# Substitutions in a nanobody directed at TFB5

The target is general transcription and DNA repair factor IIH subunit TFB5, from Microstromatales incertae sedis.

Target sequence: MRAIRSTLLTCDAALKQLLLSLEESRPNNARFVIEDLDETHLLVDSSMVDEIRSLLQEELDKNSWSLQEGA

Starting nanobody, numbered sequentially along the chain: EVQLLESGGGLVQPGGSLRLSCAASGRTSGILFMAWFRQAPGKERELVSEIGGKGSTKYADSVKGRFTISRDNSKNTLYLQMNSLKPEDTAVYYCNALSFLDGTLRNYWGQGTLVTVSS

Modelled complex:
């Protein structure tokens, strides 16, 4: 039986694609998406929410120019 | 919910200075990142400057050395110090905040403040 506590994330569509891209580049043991529900919703492992927040902060600090189409 | 309110825009001569402020209110504890964008008439909105969650700053090439972004965490206020202003800096300036809180990951935008650089 797999009883995983899940959290529904509501995301702007572009930010959801960022999250999916971040998960794709991670090792299998660090994945957090349980289900891709629709354009603006993801189901994620509740235990990973704080790590997702930290991941976002790091990626935005590193890659924010590319997300914002920097000059 | 995060509300952003810009102020400090106005008419200034070339070579002048302005300081923009963006007051953040509401559920501001989720803010990961803040930025200034601008949109000149007939052009697309462009990134001017950003400040990341670890305090790192970045600037568009066109404003480097002239603009300084800063944030006062105690007041939840973002600033843009604009020096040596040029006519090409004329635009509506928008404050942006990215927030992740209570299962919601969203960008928030202010209404904008107009900066006009003209003699």
């Amino acid at each position: 039986m797999r009883a995983i506590r899940s959290t529904l994330l509501t995301c702007d569509a572009a930010l959801k694609q960022l999250l999916l891209s971040l998960e794709e580049s991670r090792p299998n043991n660090a994945r957090f998406v349980i289900e891709d529900l629709d354009e603006t919703h993801l189901l994620v492992d509740s235990s990973m929410v704080d790590e997702i927040r930290s991941l976002l902060q790091e990626e935005l600090d590193k890659n924010s120019w590319s997300l914002q189409e920097g000059a | 919910e995060v509300q952003l309110l810009e102020s400090g825009g106005g008419l200034v001569q070339p070579g002048g200075s302005l300081r923009l402020s963006c007051a953040a209110s509401g559920r501001t504890s989720g803010i990961l990142f803040m930025a200034w964008f601008r949109q000149a008439p007939g052009k697309e909105r462009e990134l001017v400057s950003e400040i990341g969650g670890k305090g790192s700053t970045k600037y568009a090439d066109s404003v480097k050395g002239r603009f300084t972004i800063s944030r006062d965490n105690s007041k939840n206020t973002l600033y843009l110090q604009m020096n040596s202003l040029k006519p090409e800096d004329t635009a509506v300036y928008y404050c942006n905040a990215l927030s992740f809180l209570d299962g919601t990951l969203r960008n928030y935008w202010g209404q904008g403040t107009l900066v006009t650089v003209s003699s």

All structures and binding effects described here are predicted by computation, not measured in a laboratory.

## Step 1: G to E at position 30, L to S at position 32, K to Q at position 58

The starting design is the first reference. Its L32 lies against target R53, L56 and Q57, while its G30 and K58 hydrogen-bond to target R53 and K62, respectively.

Note on these substitutions: predicted binding goes down sharply. The variant has no reliable placement on the target. Losing leucine's nonpolar surface may contribute, but the three effects cannot be separated.

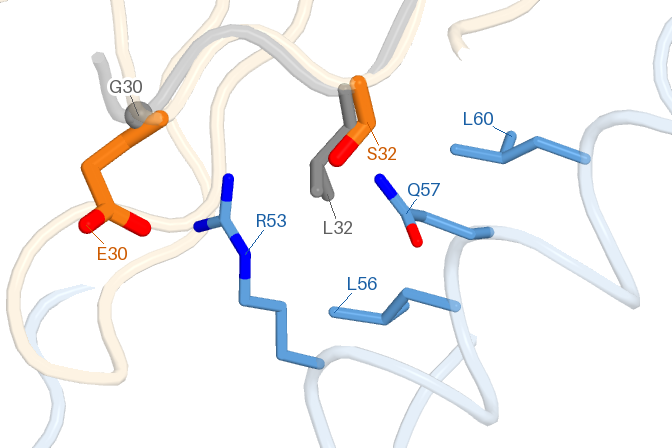
Binder substitutions to S32 and E30 are overlaid on the earlier pose, with old side chains gray, new ones orange, and target R53, L56, Q57 and L60 blue. Throughout, dashed lines are the polar contacts of just the one model drawn; some don't hold up in repeat predictions, and the text doesn't count them.

## Step 2: L to P at position 32, F to Y at position 33

Both CDR1 residues rest on a target helix, with binder F33 against target L60.

It is the P32/Y33 variant that is assessed here, and its predicted binding is far weaker than the reference's. No dependable complex emerges. Proline restricts the backbone and may distort the loop, although tyrosine could share responsibility.

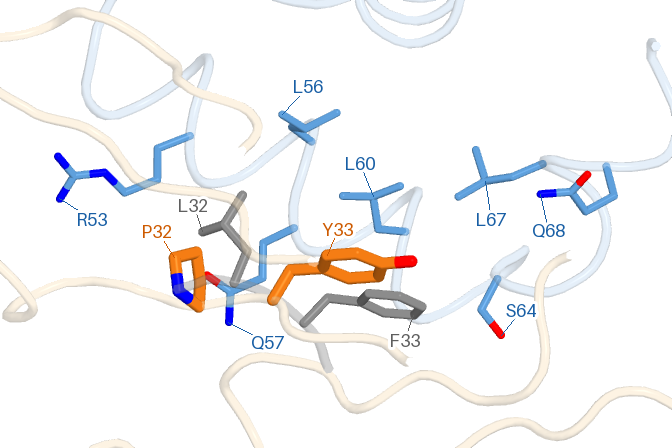
Binder substitutions to P32 and Y33 appear with target R53, L56, Q57 and L60.

## Step 3: G to T at position 103, L to W at position 105

Both CDR3 residues pair with the backbone of target T10. Binder L105 also pairs with target D12 and nestles among C11, L15, L19 and L56.

Where these substitutions are made, predicted affinity falls steeply. The binding geometry becomes uncertain, perhaps because tryptophan is too large for the space leucine fills.

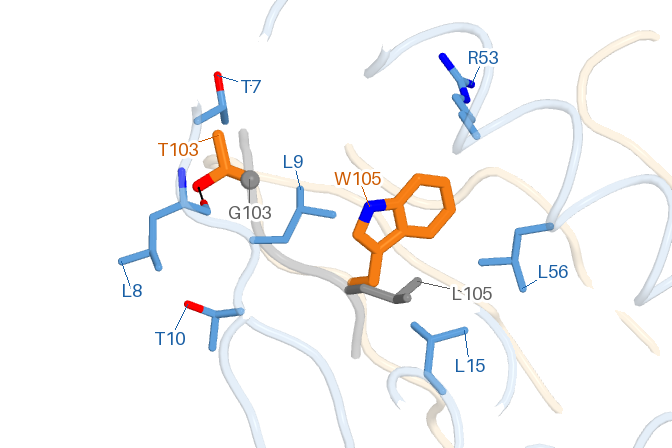
Binder substitutions to T103 and W105 appear with target L9, T10, L15 and L56.

## Step 4: G to I at position 30, L to Y at position 98

Binder G30 makes a backbone hydrogen bond to target R53, and binder L98 touches target L15 and L60.

Note on this pair: modelled binding goes down greatly, leaving no trustworthy pose. A larger, hydroxyl-bearing ring may fit poorly between two leucines, or the loop may need glycine's flexibility.

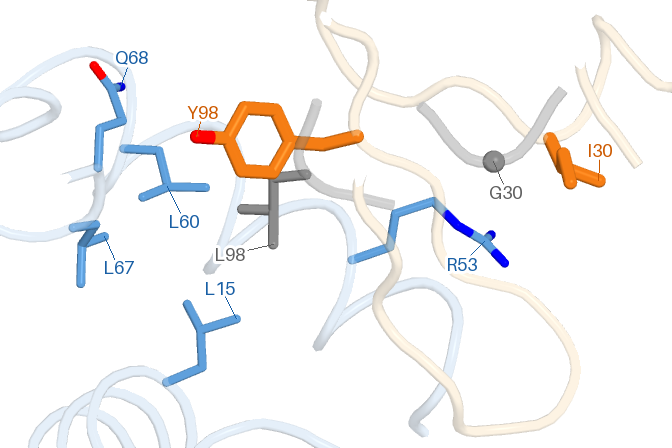
Binder substitutions to I30 and Y98 appear with target L15, R53 and L60.

## Step 5: L to I at position 98, T to P at position 104

Binder L98 bridges target L15 and L60, whereas binder T104 only grazes target T10.

The I98/P104 variant's predicted binding is weaker than the reference's, and its contacts cannot be assigned reliably. Proline may disturb the backbone pairing on either side of it, or isoleucine's branching may fit less well.

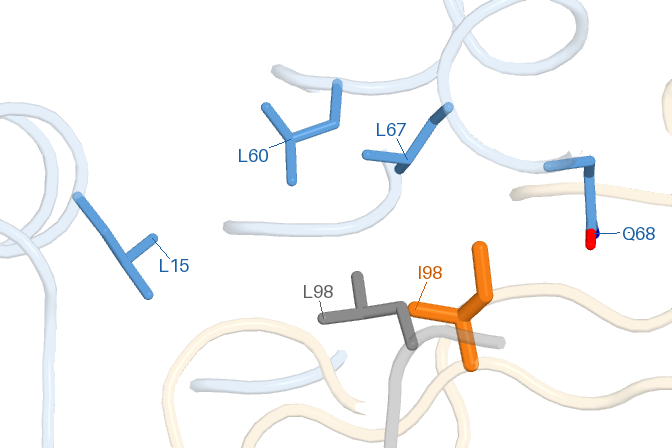
The binder's substitution to I98 appears with target L15, L60, L67 and Q68.

## Step 6: F to R at position 33, G to D at position 103

Binder F33 leans on target L60, and binder G103 offers only backbone pairing with target T10.

Where these substitutions are made, predicted affinity climbs, and the variant becomes the reference. Binder R33 still touches L60, while D103 keeps the pairing and adds packing on target T7 and L9. Binder R106 gains a salt bridge to target D12, although G30 loses its hydrogen bond. Fuller coverage of the target strand may explain the gain, but neither substitution is tested alone.

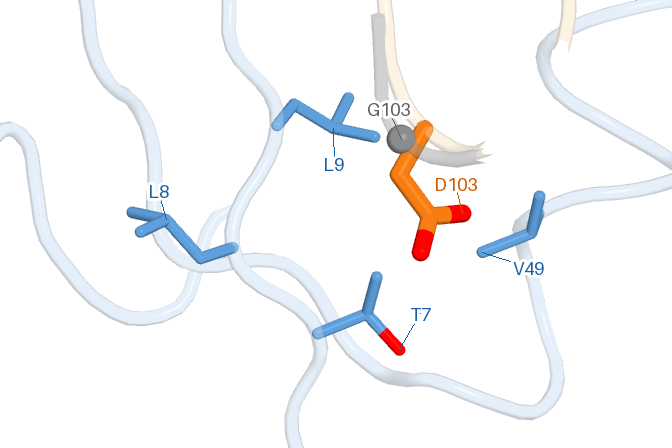
The binder's substitution to D103 appears with target T7, L8, L9 and V49.

## Step 7: R to Q at position 33, L to I at position 105

Binder R33 contacts target L60, and binder L105 occupies its nonpolar pocket.

Note on this pair: predicted binding goes down. Binder Q33 hydrogen-bonds to target Q68, but I105 no longer reaches target L19, and binder residues 105 to 107 all lose their bonds to target D12. Isoleucine branches close to the backbone and may displace this stretch.

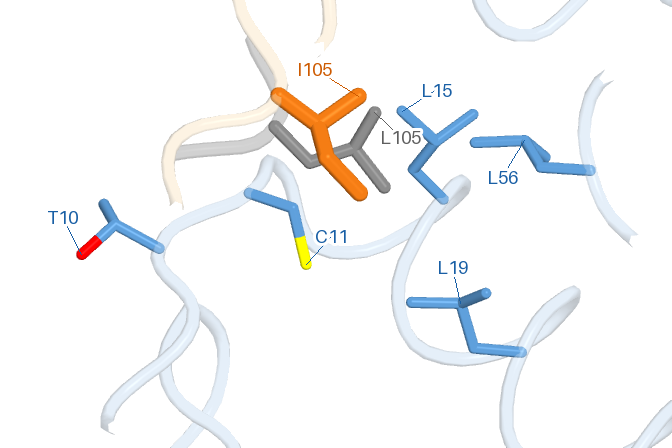
The binder's substitution to I105 appears with target T10, C11, L15, L19 and L56.

## Step 8: S to D at position 29, E to Y at position 50, K to R at position 54

None of these binder residues holds a persistent target contact in the reference.

It is the D29/Y50/R54 variant that is assessed here, and its predicted binding is far stronger, making it the new reference. Binder Y50 packs against target W65 and Q68, and R54 against target D61. Binder R33 gains a hydrogen bond to target Q68, and framework L47 reaches target E69. An aromatic ring plausibly suits tryptophan better than a carboxylate does, although the credit cannot be divided. Binder D29 makes no lasting contact.

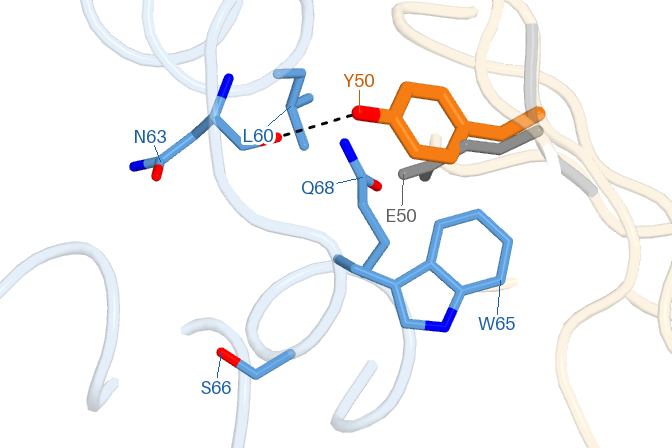
The binder's substitution to Y50 appears with target L60, W65 and Q68.

## Step 9: G to M at position 53, L to Y at position 101

The backbone of binder G53 hydrogen-bonds to target D61, while binder L101 has no regular partner.

Where these substitutions are made, expected affinity drops. Binder M53 merely brushes target Q57, Y101 stays unengaged, and binder positions 53, 54 and 56 each lose an interaction with D61. A side chain at 53 probably disturbs the close approach of CDR2.

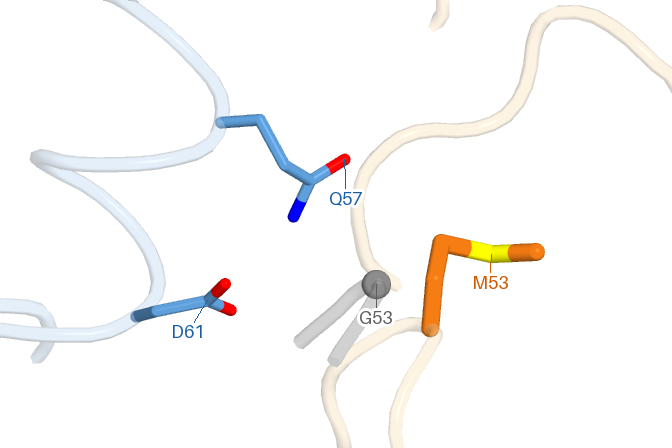
The binder's substitution to M53 appears with target Q57 and D61.

## Step 10: R to F at position 33, Y to E at position 50, R to K at position 54

This step restores three starting residues. In the reference, R33 bonds to target Q68, Y50 covers target W65 and Q68, and R54 rests on target D61.

Note on these reversions: predicted binding goes down steeply. Binder F33 touches target L60 and W65, E50 meets target S64, and K54 hardly reaches D61. Binder L47 also leaves W65 and Q68, suggesting that this patch depends on several cooperating residues.

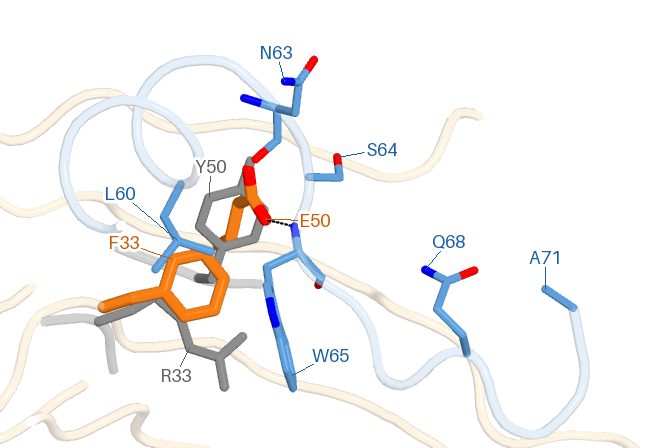
Binder substitutions to F33 and E50 appear with target L60, S64, W65 and Q68.

## Step 11: K to A at position 58, F to K at position 100

Binder K58 lies along target W65, and binder F100 sits among target L9, V49, I52 and R53.

The A58/K100 variant's computed binding is far weaker than the reference's, with no credible pose. Lysine would bring positive charge into a largely nonpolar site beside an arginine, while alanine offers W65 little surface.

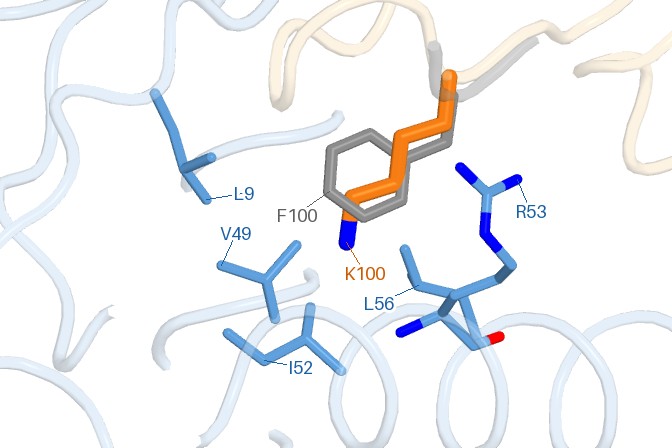
The binder's substitution to K100 is overlaid on the earlier pose with target L9, V49, I52 and R53.

## Step 12: G to K at position 52, R to M at position 54, N to R at position 107

Binder G52 skims target D61, R54 packs against it, and the backbone of binder N107 bonds to target D12.

Where these substitutions are made, predicted affinity falls sharply. Binder K52 forms a salt bridge with D61, and R107 reaches target L15, G70 and A71. However, binder M54 disengages, S56 loses a hydrogen bond to D61, and L105 loses its pairing with D12. The new contacts apparently fail to repay those displaced.

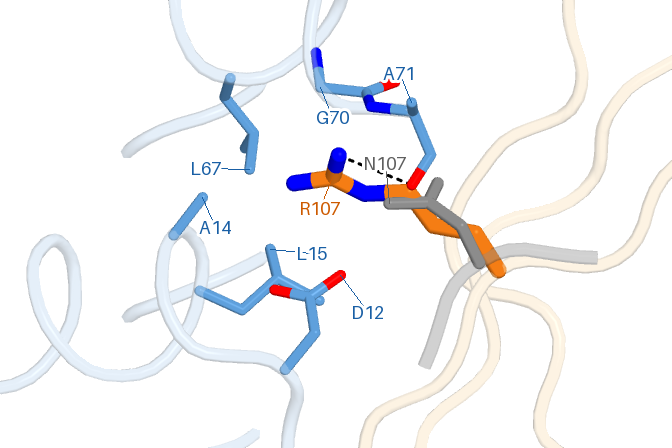
The binder's substitution to R107 appears with target D12, L15, G70 and A71.

## Step 13: L to Q at position 32, G to S at position 55

Binder L32 touches target L56 and L60 and makes a backbone hydrogen bond to Q57. Binder G55 has no consistent contact.

Note on this pair: modelled binding goes down greatly, and no clear placement remains. Polar glutamine probably suits the two target leucines poorly, though serine could also alter CDR2.

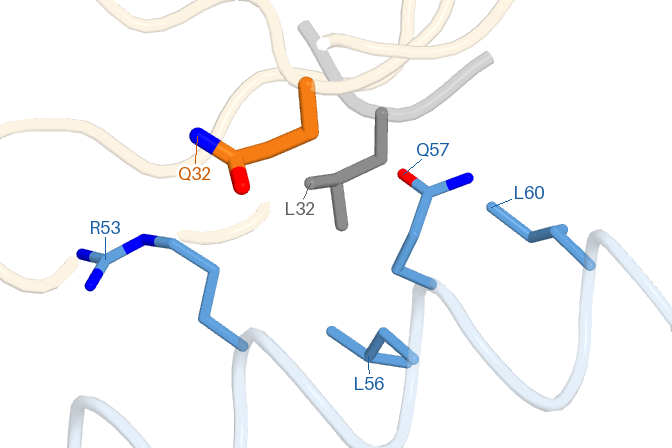
The binder's substitution to Q32 appears with target R53, L56, Q57 and L60.

## Step 14: G to A at position 30, R to L at position 54, L to M at position 98

Binder G30 grazes target R53, R54 contacts target D61, and L98 spans target L15 and L60.

It is the A30/L54/M98 variant that is assessed here, and its predicted binding is on par with that of the reference, which is retained. Binder A30 remains peripheral, M98 keeps both partners and adds target L18, and binder residues 54 to 56 gain backbone hydrogen bonds to D61. Flexible methionine seems an adequate replacement, and positive charge at 54 appears dispensable.

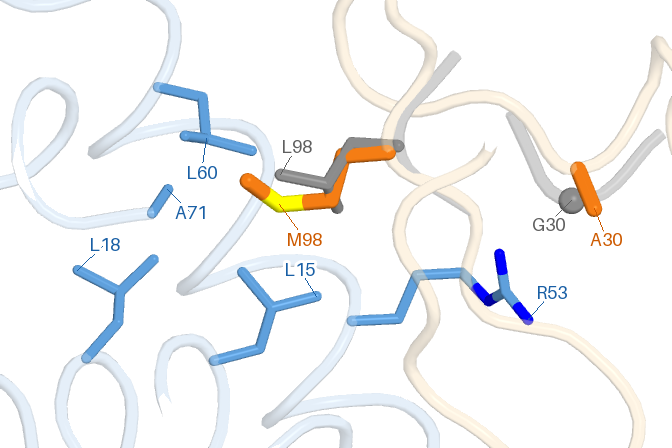
Binder substitutions to A30 and M98 appear with target L15, L18, R53 and L60.

## Step 15: S to R at position 56, D to G at position 103, L to F at position 105

Binder S56 hydrogen-bonds to the backbone and side chain of target D61. Binder D103 lies on target T7 and L9, and binder L105 fills its pocket.

Where these substitutions are made, predicted affinity drops heavily. Binder R56 loses the bond to D61's side chain, G103 loses the strand packing, and F105 gives up target D12 and L19. Binder L98 also loses both partners, perhaps because the bulkier ring shifts CDR3.

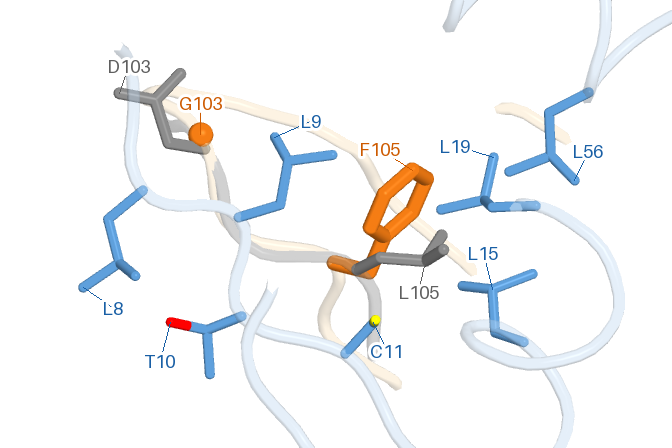
Binder substitutions to G103 and F105 appear with target L9, T10, C11, L15, L19 and L56.

## Step 16: S to R at position 56, T to V at position 104, R to A at position 106

Binder S56 bonds to target D61, T104 brushes target T10, and R106 forms a salt bridge with target D12.

Note on these substitutions: expected binding goes down. Binder V104 remains marginal, A106 cannot form the bridge, and R56 contacts D61 without bonding to its side chain. Losing polar partners for both target aspartates is a likely cause.

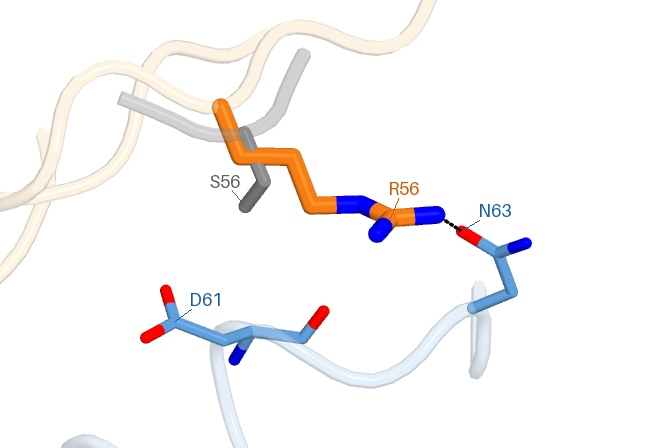
The binder's substitution to R56 appears with target D61 and N63.

## Step 17: Y to T at position 50, F to S at position 100

Binder Y50 covers target W65 and Q68, while binder F100 fills the site around target V49 and I52.

The T50/S100 variant's predicted binding is far weaker than the reference's, and its orientation is unresolved. Small polar side chains presumably leave both patches uncovered.

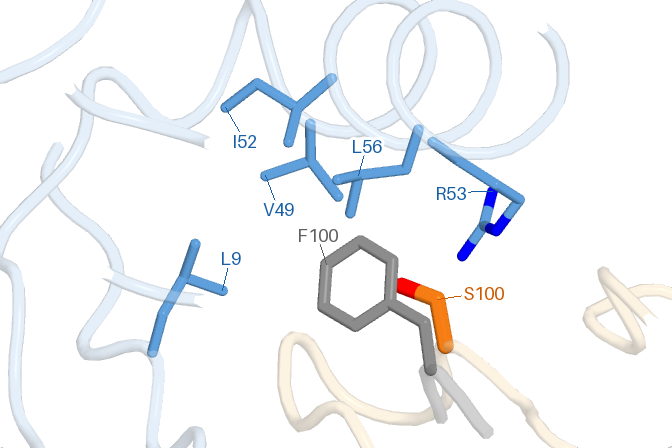
The binder's substitution to S100 appears with target L9, V49, I52, R53 and L56.

## Step 18: R to K at position 54, F to Q at position 100, N to K at position 107

Binder R54 meets target D61, F100 sits between the target's strand and helix, and N107 bonds to target D12.

Where these substitutions are made, computed affinity falls steeply, with no convincing complex. Every variant lacking F100 behaves this way, which suggests that the ring is an anchor, although it is never replaced alone.

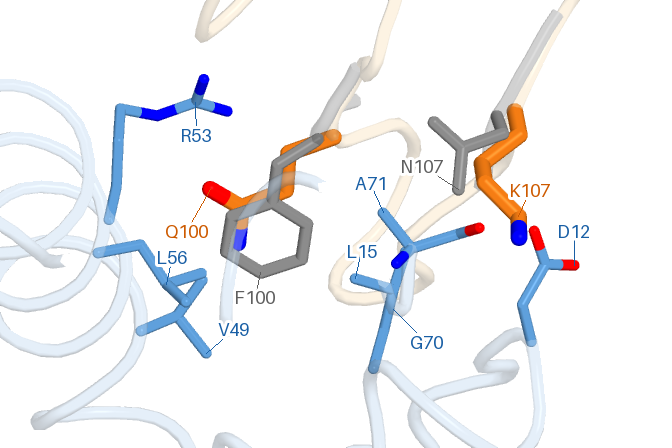
Binder substitutions to Q100 and K107 are overlaid on the earlier pose with target D12, L15, V49 and R53.

## Step 19: R to F at position 33, Y to M at position 50

Binder R33 and Y50 both engage target Q68, and Y50 also touches target W65.

Note on this pair: predicted binding goes down sharply. Binder F33 trades the hydrogen bond for packing on target L60, and M50 keeps Q68 but misses W65. Binder L32, L47 and R54 each lose a contact. As in step 10, R33 and Y50 together appear to help seat their neighbors.

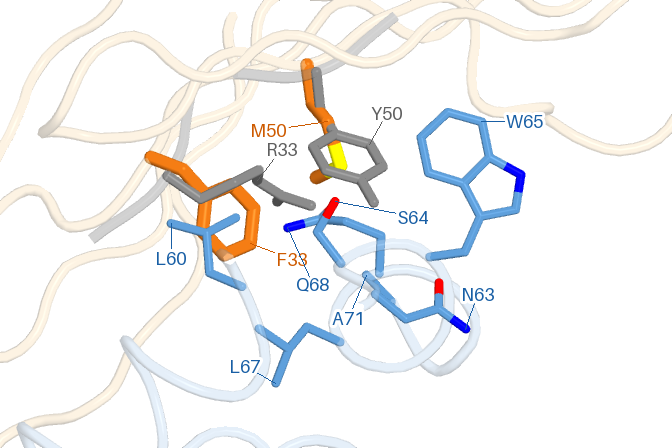
Binder substitutions to F33 and M50 appear with target L60, W65 and Q68.

## The resulting design

The best design is the reference from step 8, carrying R33 and D103 from step 6 together with D29, Y50 and R54. Its predicted binding is far stronger than the starting design's, and its interface is modelled with moderate confidence.

Final sequence: EVQLLESGGGLVQPGGSLRLSCAASGRTDGILRMAWFRQAPGKERELVSYIGGRGSTKYADSVKGRFTISRDNSKNTLYLQMNSLKPEDTAVYYCNALSFLDDTLRNYWGQGTLVTVSS

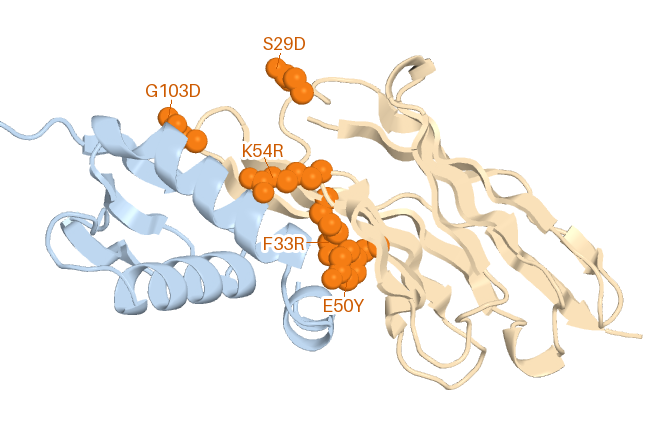
The whole final complex shows the target in pale blue, the binder in pale orange, and side chains that differ from the start as orange spheres.

## What this target wants from a binder

The predictions favor a nonpolar core on the binder: phenylalanine at 100 against target L9, V49 and I52, leucine at 105 reaching target L19, leucine at 32 against target L56 and L60, and leucine or methionine at 98.

Around that core, they favor binder R33 and Y50 at the target's W65/Q68 patch, binder D103 along the target strand, and binder R106 opposite target D12. Small binder residues at 52, 53 and 56 appear to preserve the hydrogen bonds to target D61, while position 54 accepts arginine or leucine.

Because every step combines substitutions, these preferences are inferences. The predictions argue against polar residues at 32 or 100, isoleucine or aromatic rings at 105, proline in the contacting loops, and long side chains that gain contacts at the cost of backbone pairing with the target.